Engineer: The target is a DUF982 domain-containing protein from Pseudorhizobium, and a 93-residue minibinder sits against a largely helical site on it.

The target sequence: MRDLCFLAPVPIVVGVGYPAQIESVLGATAFLNDRPSWQRDRLYSLALKACRAALAGEIEAETARTAFTAFARRHGLLAYEDDHLPAILTDAPADARQPV

The starting binder: SEFSEEEAEELVEAILELYEDGEKPSSSSIYGLSLLAFEVFRRKVEKGEIEEAKKKLEEWRKRIEEILRKSGKEEYIEKVREMFEKEKKEYLN

A model of the two together, with the target as the first chain:
């Protein structure tokens, strides 16, 4: 169960509603299953398959997170700030803590 | 399986293109992309496609390093190199 949680949540905004924090592969899968047809392009299909593979133990949760984030970015669904607020990780590689 | 090697490889390429087209990666995004690249690498090695696996891993490492350079994240390049060398060493003996 902890193996399905992301190291950091993926902040999602749909339209003008409040941002949702997608914290796990299960959460990402539910979000993908609720996408309208026009967002169900090839990247949607790959992201969904990656999430299913993680649930099946075939790949790591962080790998599925990467696929999900790419889908969300493609479709303008990330509450990502331009230039200086990527997703924050508490367990980033050592060099990630250094100045710009 | 739920996610074929060909699909994983296609996903690596799509993500690389996203960042090559100007999107700014986070350290977590680069870490996850590296893990996906390693998944493809391992699957190609397990299929006996050793030279293709090595070629793709090197291509993807170089593209990730350039993405990091262009996005002002040069401090991550050494770590990426270390991760990719470790993966090659562990899987190719």
């Amino acid at each position: 169960m902890r193996d399905l949680c992301f190291l950091a949540p993926v902040p999602i905004v749909v339209g003008v509603g409040y941002p949702a924090q997608i914290e796990s592969v299960l959460g990402a899968t539910a979000f993908l299953n609720d996408r309208p047809s026009w967002q169900r392009d090839r990247l949607y299909s790959l992201a969904l398959k990656a999430c299913r593979a993680a649930l099946a133990g075939e790949i790591e949760a962080e790998t599925a997170r990467t696929a999900f984030t790419a889908f969300a970015r493609r479709h303008g669904l990330l509450a990502y700030e331009d230039d200086h607020l990527p997703a924050i990780l508490t367990d980033a590689p050592a060099d990630a803590r250094q100045p710009v | 399986s739920e996610f074929s090697e060909e699909e994983a490889e296609e996903l690596v390429e799509a993500i690389l293109e996203l960042y090559e087209d100007g999107e700014k990666p986070s350290s977590s995004s680069i870490y996850g992309l590296s893990l996906l690249a390693f998944e493809v690498f391992r699957r190609k090695v397990e299929k006996g496609e050793i030279e293709e696996a090595k070629k793709k891993l090197e291509e993807w490492r170089k593209r990730i390093e350039e993405i990091l350079r262009k996005s002002g994240k040069e401090e991550y390049i050494e770590k990426v190199r270390e991760m990719f060398e470790k993966e090659k060493k562990e899987y190719l003996n």

Analyst: Every structure and binding effect here is computed, not measured. At the start, the binder's opening loop and first helix supply most of the contacts, reaching target residues from Arg42 to Arg73. Each mutant alters the binder and is compared with its parent, the best design so far.

Engineer: Binder Glu39, in helix 2, rests against target Ile59. What is the effect of arginine in its place?

Analyst: Very unfavourable: predicted binding suffers badly. Arginine keeps that contact and forms a salt bridge with target Glu60, but binder Ile15 loses target Thr66. The new charge pair apparently cannot offset the disturbance.

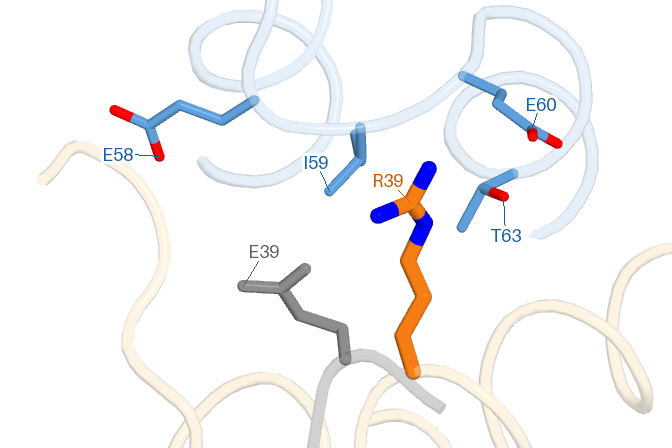
Arginine (orange) in place of binder Glu39 (gray), with target Glu58, Ile59, Glu60 and Thr63 in blue. Dashes in these pictures mark polar contacts in a single prediction; some don't hold up in repeat predictions, and the text doesn't count them.

Engineer: Binder Glu75, in helix 4, has no lasting target contact. Does binding survive intact with aspartate there?

Analyst: No, it is predicted to weaken. The shorter acid has no steady partner either, and binder Leu18 loses target Arg73. Nothing at the mutated position explains this.

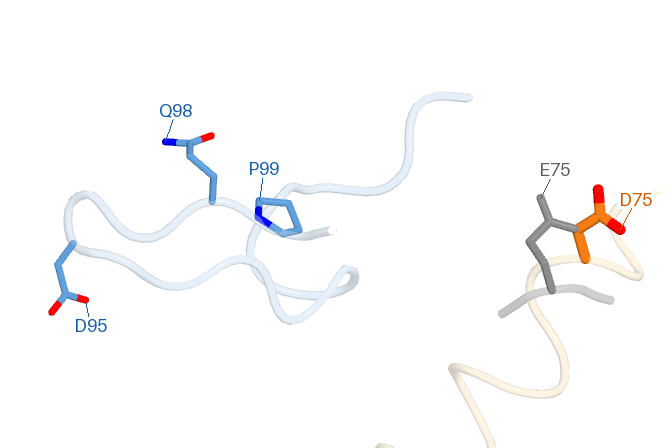
Aspartate in place of binder Glu75, with target Asp95, Gln98 and Pro99.

Engineer: Binder Glu10, in helix 1, touches target Leu46 and forms a salt bridge with target Arg42. Does asparagine there bring stronger binding?

Analyst: No; computed binding roughly matches the parent, which stays. Asparagine keeps only target Leu46, while contacts elsewhere rearrange. The salt bridge seems dispensable.

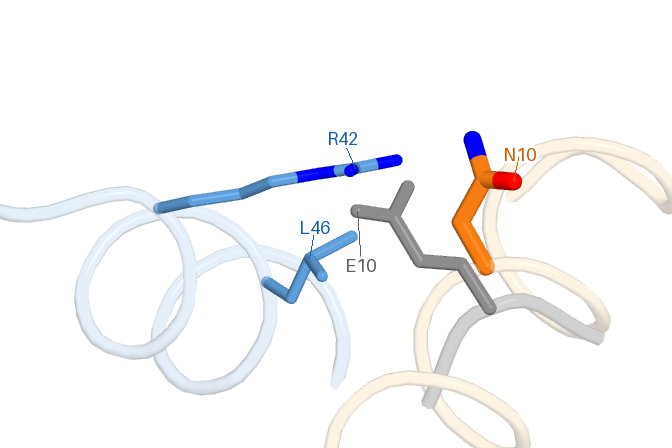
Asparagine in place of binder Glu10, with target Arg42 and Leu46.

Engineer: In helix 2, binder Ser27 grazes target Leu89, and binder Ser28 grazes target Arg65 and Ala87. With alanine in place of Ser27 and leucine in place of Ser28, is the mutant a weaker or stronger partner?

Analyst: Weaker, the prediction suggests. Alanine has no steady contact, while leucine reaches target Leu7 and Glu62. The binder shifts, and its Glu23 loses a salt bridge with target Arg73. That repositioning may be the cost, but neither mutation can be singled out.

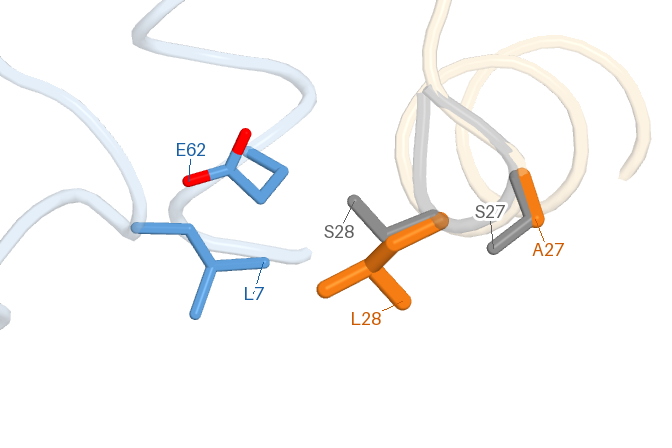
Alanine and leucine in place of binder Ser27 and Ser28, with target Leu7 and Glu62 and the old binder overlaid on the new pose.

Engineer: Binder Gly32, in helix 2, brushes target Glu62 and Thr66. Is it fair to say that isoleucine there outperforms the parent?

Analyst: No, it is predicted to underperform severely. Isoleucine presses against target Glu62 and Thr63, the binder moves, and its Glu2 loses a backbone hydrogen bond to target Glu58. There is probably too little room for a branched side chain.

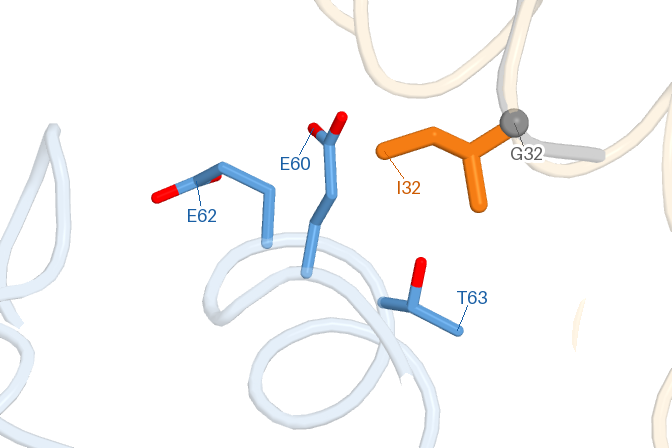
Isoleucine in place of binder Gly32, with target Glu60, Glu62 and Thr63 and the old binder overlaid on the new pose.

Engineer: Binder Phe3, in the opening loop, lies against target Lys49, Ala50, Ala53 and Ile59. How would you characterise leucine in its place?

Analyst: Favourable: predicted binding improves, and this mutant becomes the parent. Leucine keeps only target Lys49 and Ala50, while binder Ser26 gains hydrogen bonds to target Glu81. The smaller hydrophobic side chain may let the binder settle better elsewhere.

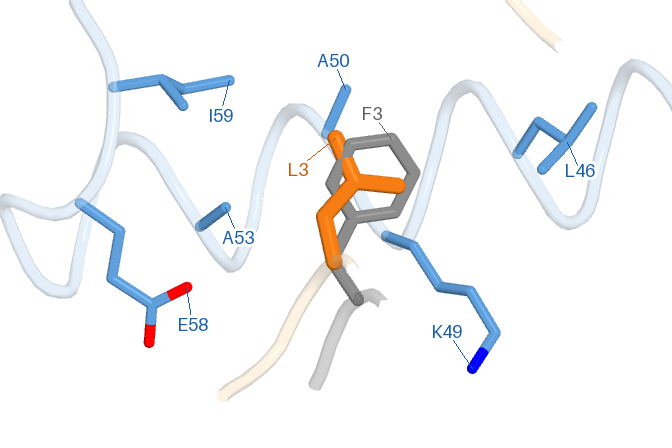
Leucine in place of binder Phe3, with target Leu46, Lys49, Ala50, Ala53, Glu58 and Ile59.

Engineer: Binder Glu10 still meets target Arg42 and Leu46, while the binder's own Arg42, in helix 2, has no steady target contact. Does binding survive valine in place of Glu10 and methionine in place of binder Arg42 intact?

Analyst: No, modelled binding weakens. Valine touches only target Leu46, methionine finds no partner, and binder Ser26 and Ser29 lose hydrogen bonds to target Glu81. Since asparagine is tolerated without the salt bridge, valine's poor fit to helices or the methionine may be responsible.

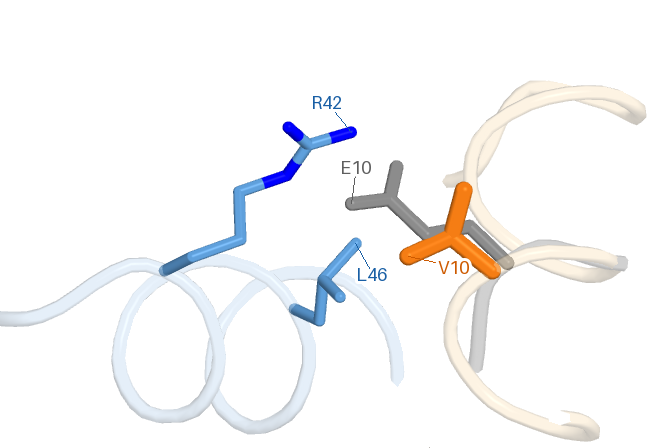
Valine in place of binder Glu10, with target Arg42 and Leu46.

Engineer: Binder Lys79, in helix 4, leans on target Leu89 and Thr90. Does arginine there strengthen binding?

Analyst: No; predicted binding is about level, so lysine stays. Arginine touches target Leu89 and hydrogen-bonds to its backbone but gives up Thr90, plausibly an even trade.

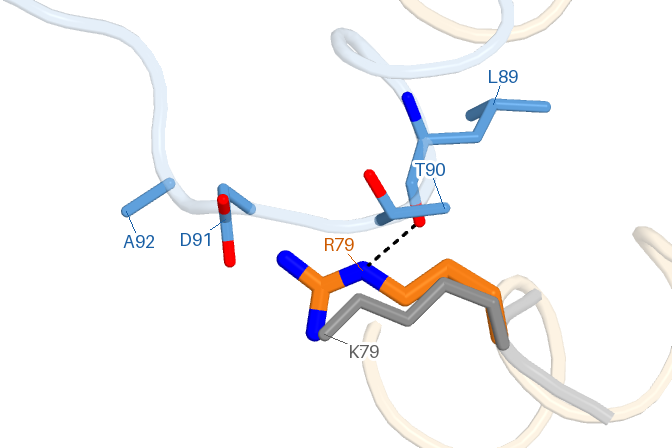
Arginine in place of binder Lys79, with target Leu89, Thr90, Asp91 and Ala92.

Engineer: Binder Lys24, in a loop, only skims target Arg73 and Glu81. Does glutamine there make a weaker or stronger partner?

Analyst: Neither, by the prediction, and it is not kept. Position 24 makes a backbone hydrogen bond to target Arg73, while binder Ser29 loses its bond to target Glu81. The side chain itself seems to matter little.

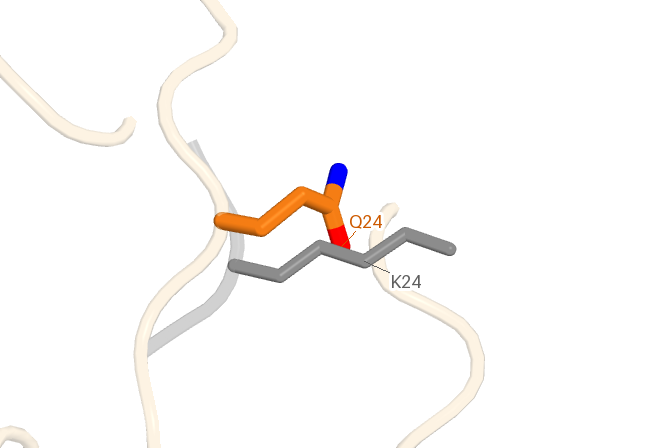
Glutamine in place of binder Lys24, with no target residue near enough to draw.

Engineer: Binder Ala14, in helix 1, has no steady contact, and binder Ser28 now brushes target Ala8, Arg65 and Leu85. Is it correct that glutamate in place of Ala14, with leucine in place of Ser28, outperforms the parent?

Analyst: Yes, it is predicted to bind better, and both mutations carry forward. Glutamate forms a salt bridge with target Arg74, and leucine nestles among target Leu7, Ala8, Arg65 and Leu85. Charge pairing and hydrophobic burial could both help. Neither is isolated, and the same leucine appears in an earlier mutant that fares worse, so context may matter.

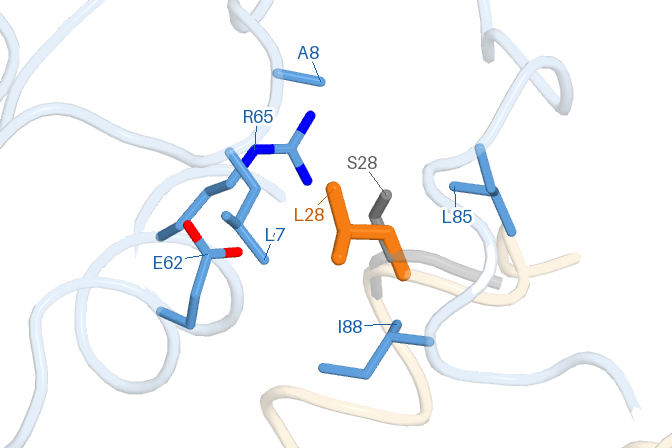
Leucine in place of binder Ser28, with target Leu7, Ala8, Glu62, Arg65, Leu85 and Ile88.

Engineer: Binder Glu7, in helix 1, touches target Leu46 and forms a salt bridge with target Lys49. What effect does arginine have there?

Analyst: A very unfavourable one: computed binding drops sharply. Arginine holds no steady contact, the pose changes, and binder Leu3 and Ile15 lose target Ala50 and Ala70 respectively. Reversing the charge probably turns attraction to the lysine into repulsion.

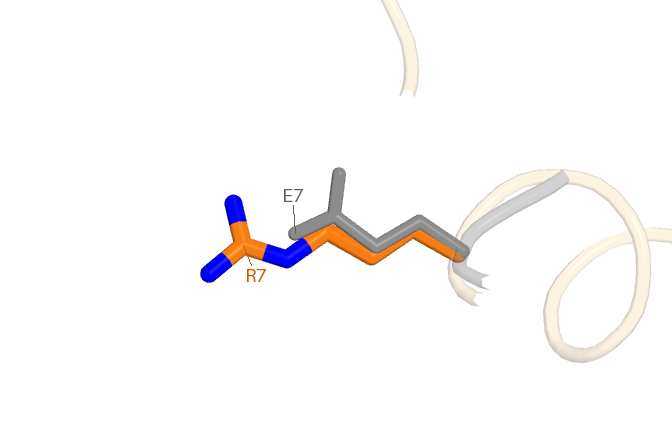
Arginine in place of binder Glu7, with the old binder overlaid on the new pose and no target residue near enough to draw.

Engineer: Binder Gly32 now lightly touches target Glu62, Thr63 and Thr66. Does binding hold up with glutamate in its place?

Analyst: No, it is expected to weaken. Glutamate touches target Thr66 and pairs with target Arg65, but also sits against the negative target Glu62, and binder Leu28 loses target Leu7. As with isoleucine, crowding is a likely cause, here perhaps with repulsion.

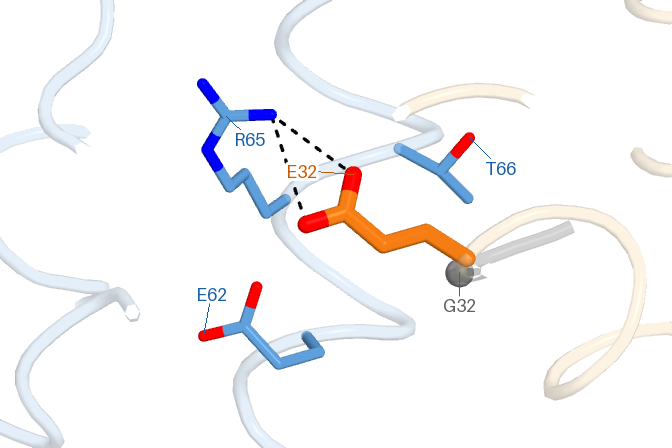
Glutamate in place of binder Gly32, with target Glu62, Arg65 and Thr66.

Engineer: Binder Tyr19, in helix 1, lies against target Arg73, and binder Glu75 still lacks a partner. Does glutamate in place of Tyr19, with asparagine in place of Glu75, bring stronger binding?

Analyst: No, predicted binding weakens. Glutamate forms a salt bridge with target Arg73, but binder Ile15 and Leu18 lose target Ala70 and Arg73 respectively. The lost packing may outweigh the bridge. Asparagine makes no steady contact, yet could share the blame, given the aspartate result there.

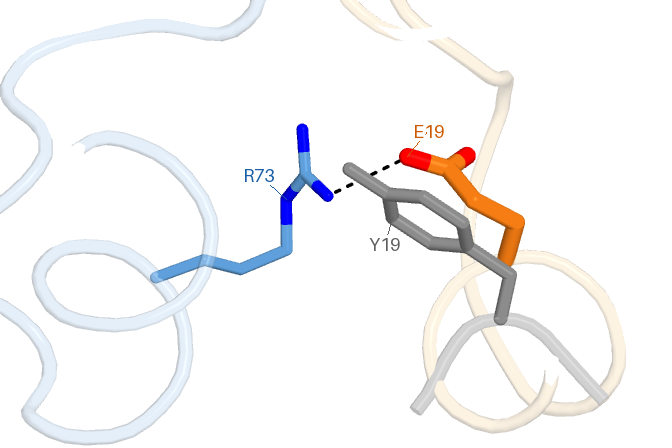
Glutamate in place of binder Tyr19, with target Arg73.

Engineer: Binder Glu10 contacts target Arg42 and Leu46, and binder Lys79 contacts target Leu89. With phenylalanine in place of Glu10 and isoleucine in place of Lys79, is the mutant a weaker or stronger partner?

Analyst: Weaker, as modelled. Phenylalanine touches only target Arg42, isoleucine hardly reaches target Leu85 and Leu89, and binder Ser27 and Tyr76 lose target Leu89 and Thr90 respectively. A looser hold on that target loop may explain it, though either mutation could contribute.

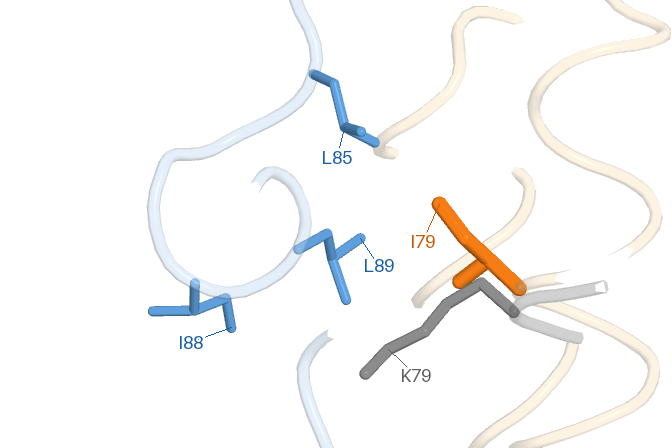
Isoleucine in place of binder Lys79, with target Leu85, Ile88 and Leu89.

Engineer: In helix 2, binder Leu33 grazes target Thr66, and binder Glu39 rests on target Ile59. Would you say lysine in place of Leu33, with glutamine in place of Glu39, outperforms the parent?

Analyst: No, its predicted binding falls far short. Both positions keep their contacts, though binder Ser29 loses a backbone hydrogen bond to target Thr66 and binder Tyr76 loses target Thr90. These changes hardly explain so large a drop.

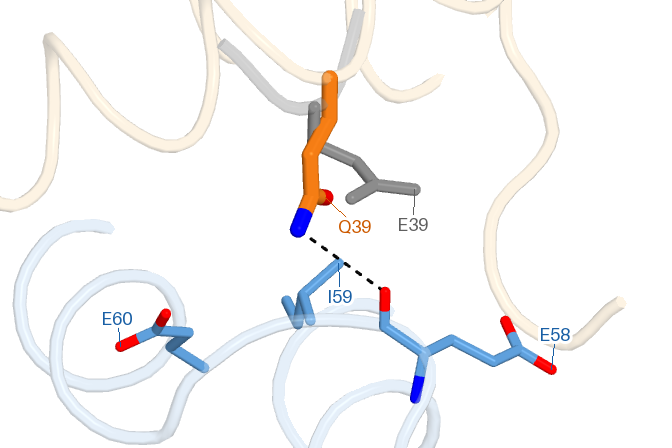
Glutamine in place of binder Glu39, with target Glu58, Ile59 and Glu60.

Engineer: Binder Lys73, in a loop, forms a salt bridge with target Asp83, and binder Met83, in helix 4, skims target Leu89. Characterise arginine in place of Lys73 with isoleucine in place of Met83.

Analyst: Neutral: computed binding is essentially unaltered, and the parent stays. Both contacts persist, although binder Ser1 loses a hydrogen bond to target Glu58. Keeping one position positive and the other hydrophobic seems sufficient.

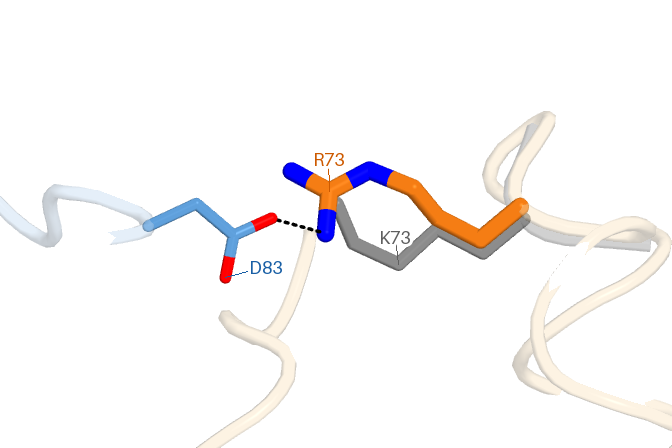
Arginine in place of binder Lys73, with target Asp83.

Engineer: Binder Ser27 now sits against target Leu89. Does binding survive intact with tyrosine in its place?

Analyst: Yes, it is predicted to stay about the same, and the parent is retained. Tyrosine meets target Asp83 and Leu85, with a backbone hydrogen bond to the former, but binder Leu28 and Tyr76 lose target Leu85 and Thr90 respectively. Gains and losses apparently cancel.

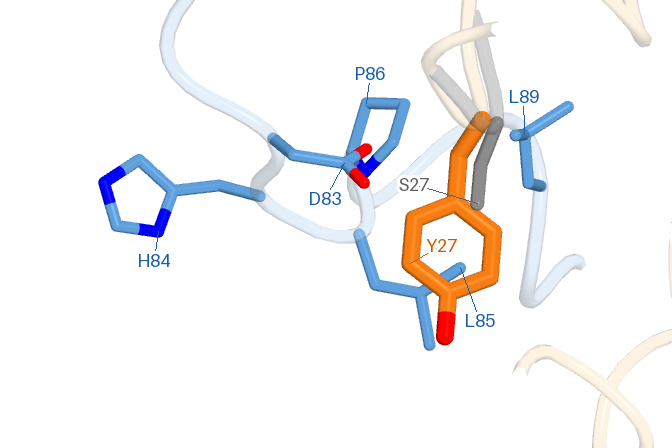
Tyrosine in place of binder Ser27, with target Asp83, His84, Leu85, Pro86 and Leu89.

Engineer: Which design is best overall?

Analyst: The one with leucine in place of Phe3, glutamate in place of Ala14 and leucine in place of Ser28. It is predicted to bind far better than the start, with a confidently modelled interface.

Its sequence: SELSEEEAEELVEEILELYEDGEKPSSLSIYGLSLLAFEVFRRKVEKGEIEEAKKKLEEWRKRIEEILRKSGKEEYIEKVREMFEKEKKEYLN

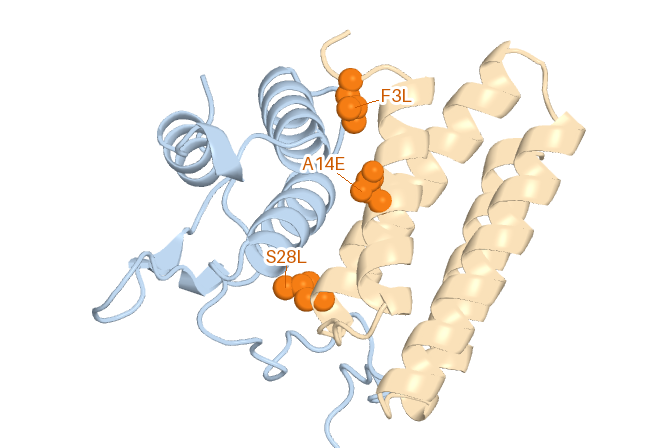
The final complex, with the target pale blue, the binder pale orange and the changed side chains as orange spheres.

Engineer: What does this target want from a binder?

Analyst: The predictions favour a hydrophobic stripe of binder Leu11, Ile15 and Leu18 along target Leu46, Ala67 and Ala70, with leucine over phenylalanine at position 3. Beside it, they favour an acid at 7 facing target Lys49, whereas the acid at 10 seems replaceable by asparagine. They also favour, in combination, an acid at 14 for target Arg74 and leucine at 28 for the patch around target Leu7 and Leu85. Long, positive side chains at binder positions 73 and 79 appear to suit the target loop carrying Asp83 and Leu89.

They disfavour bulk at binder Gly32 and arginine in place of Glu7 or Glu39, and suggest caution in changing binder Tyr19, Leu33 or Glu75. A new salt bridge is no guarantee of better predicted binding when existing packing is lost with it.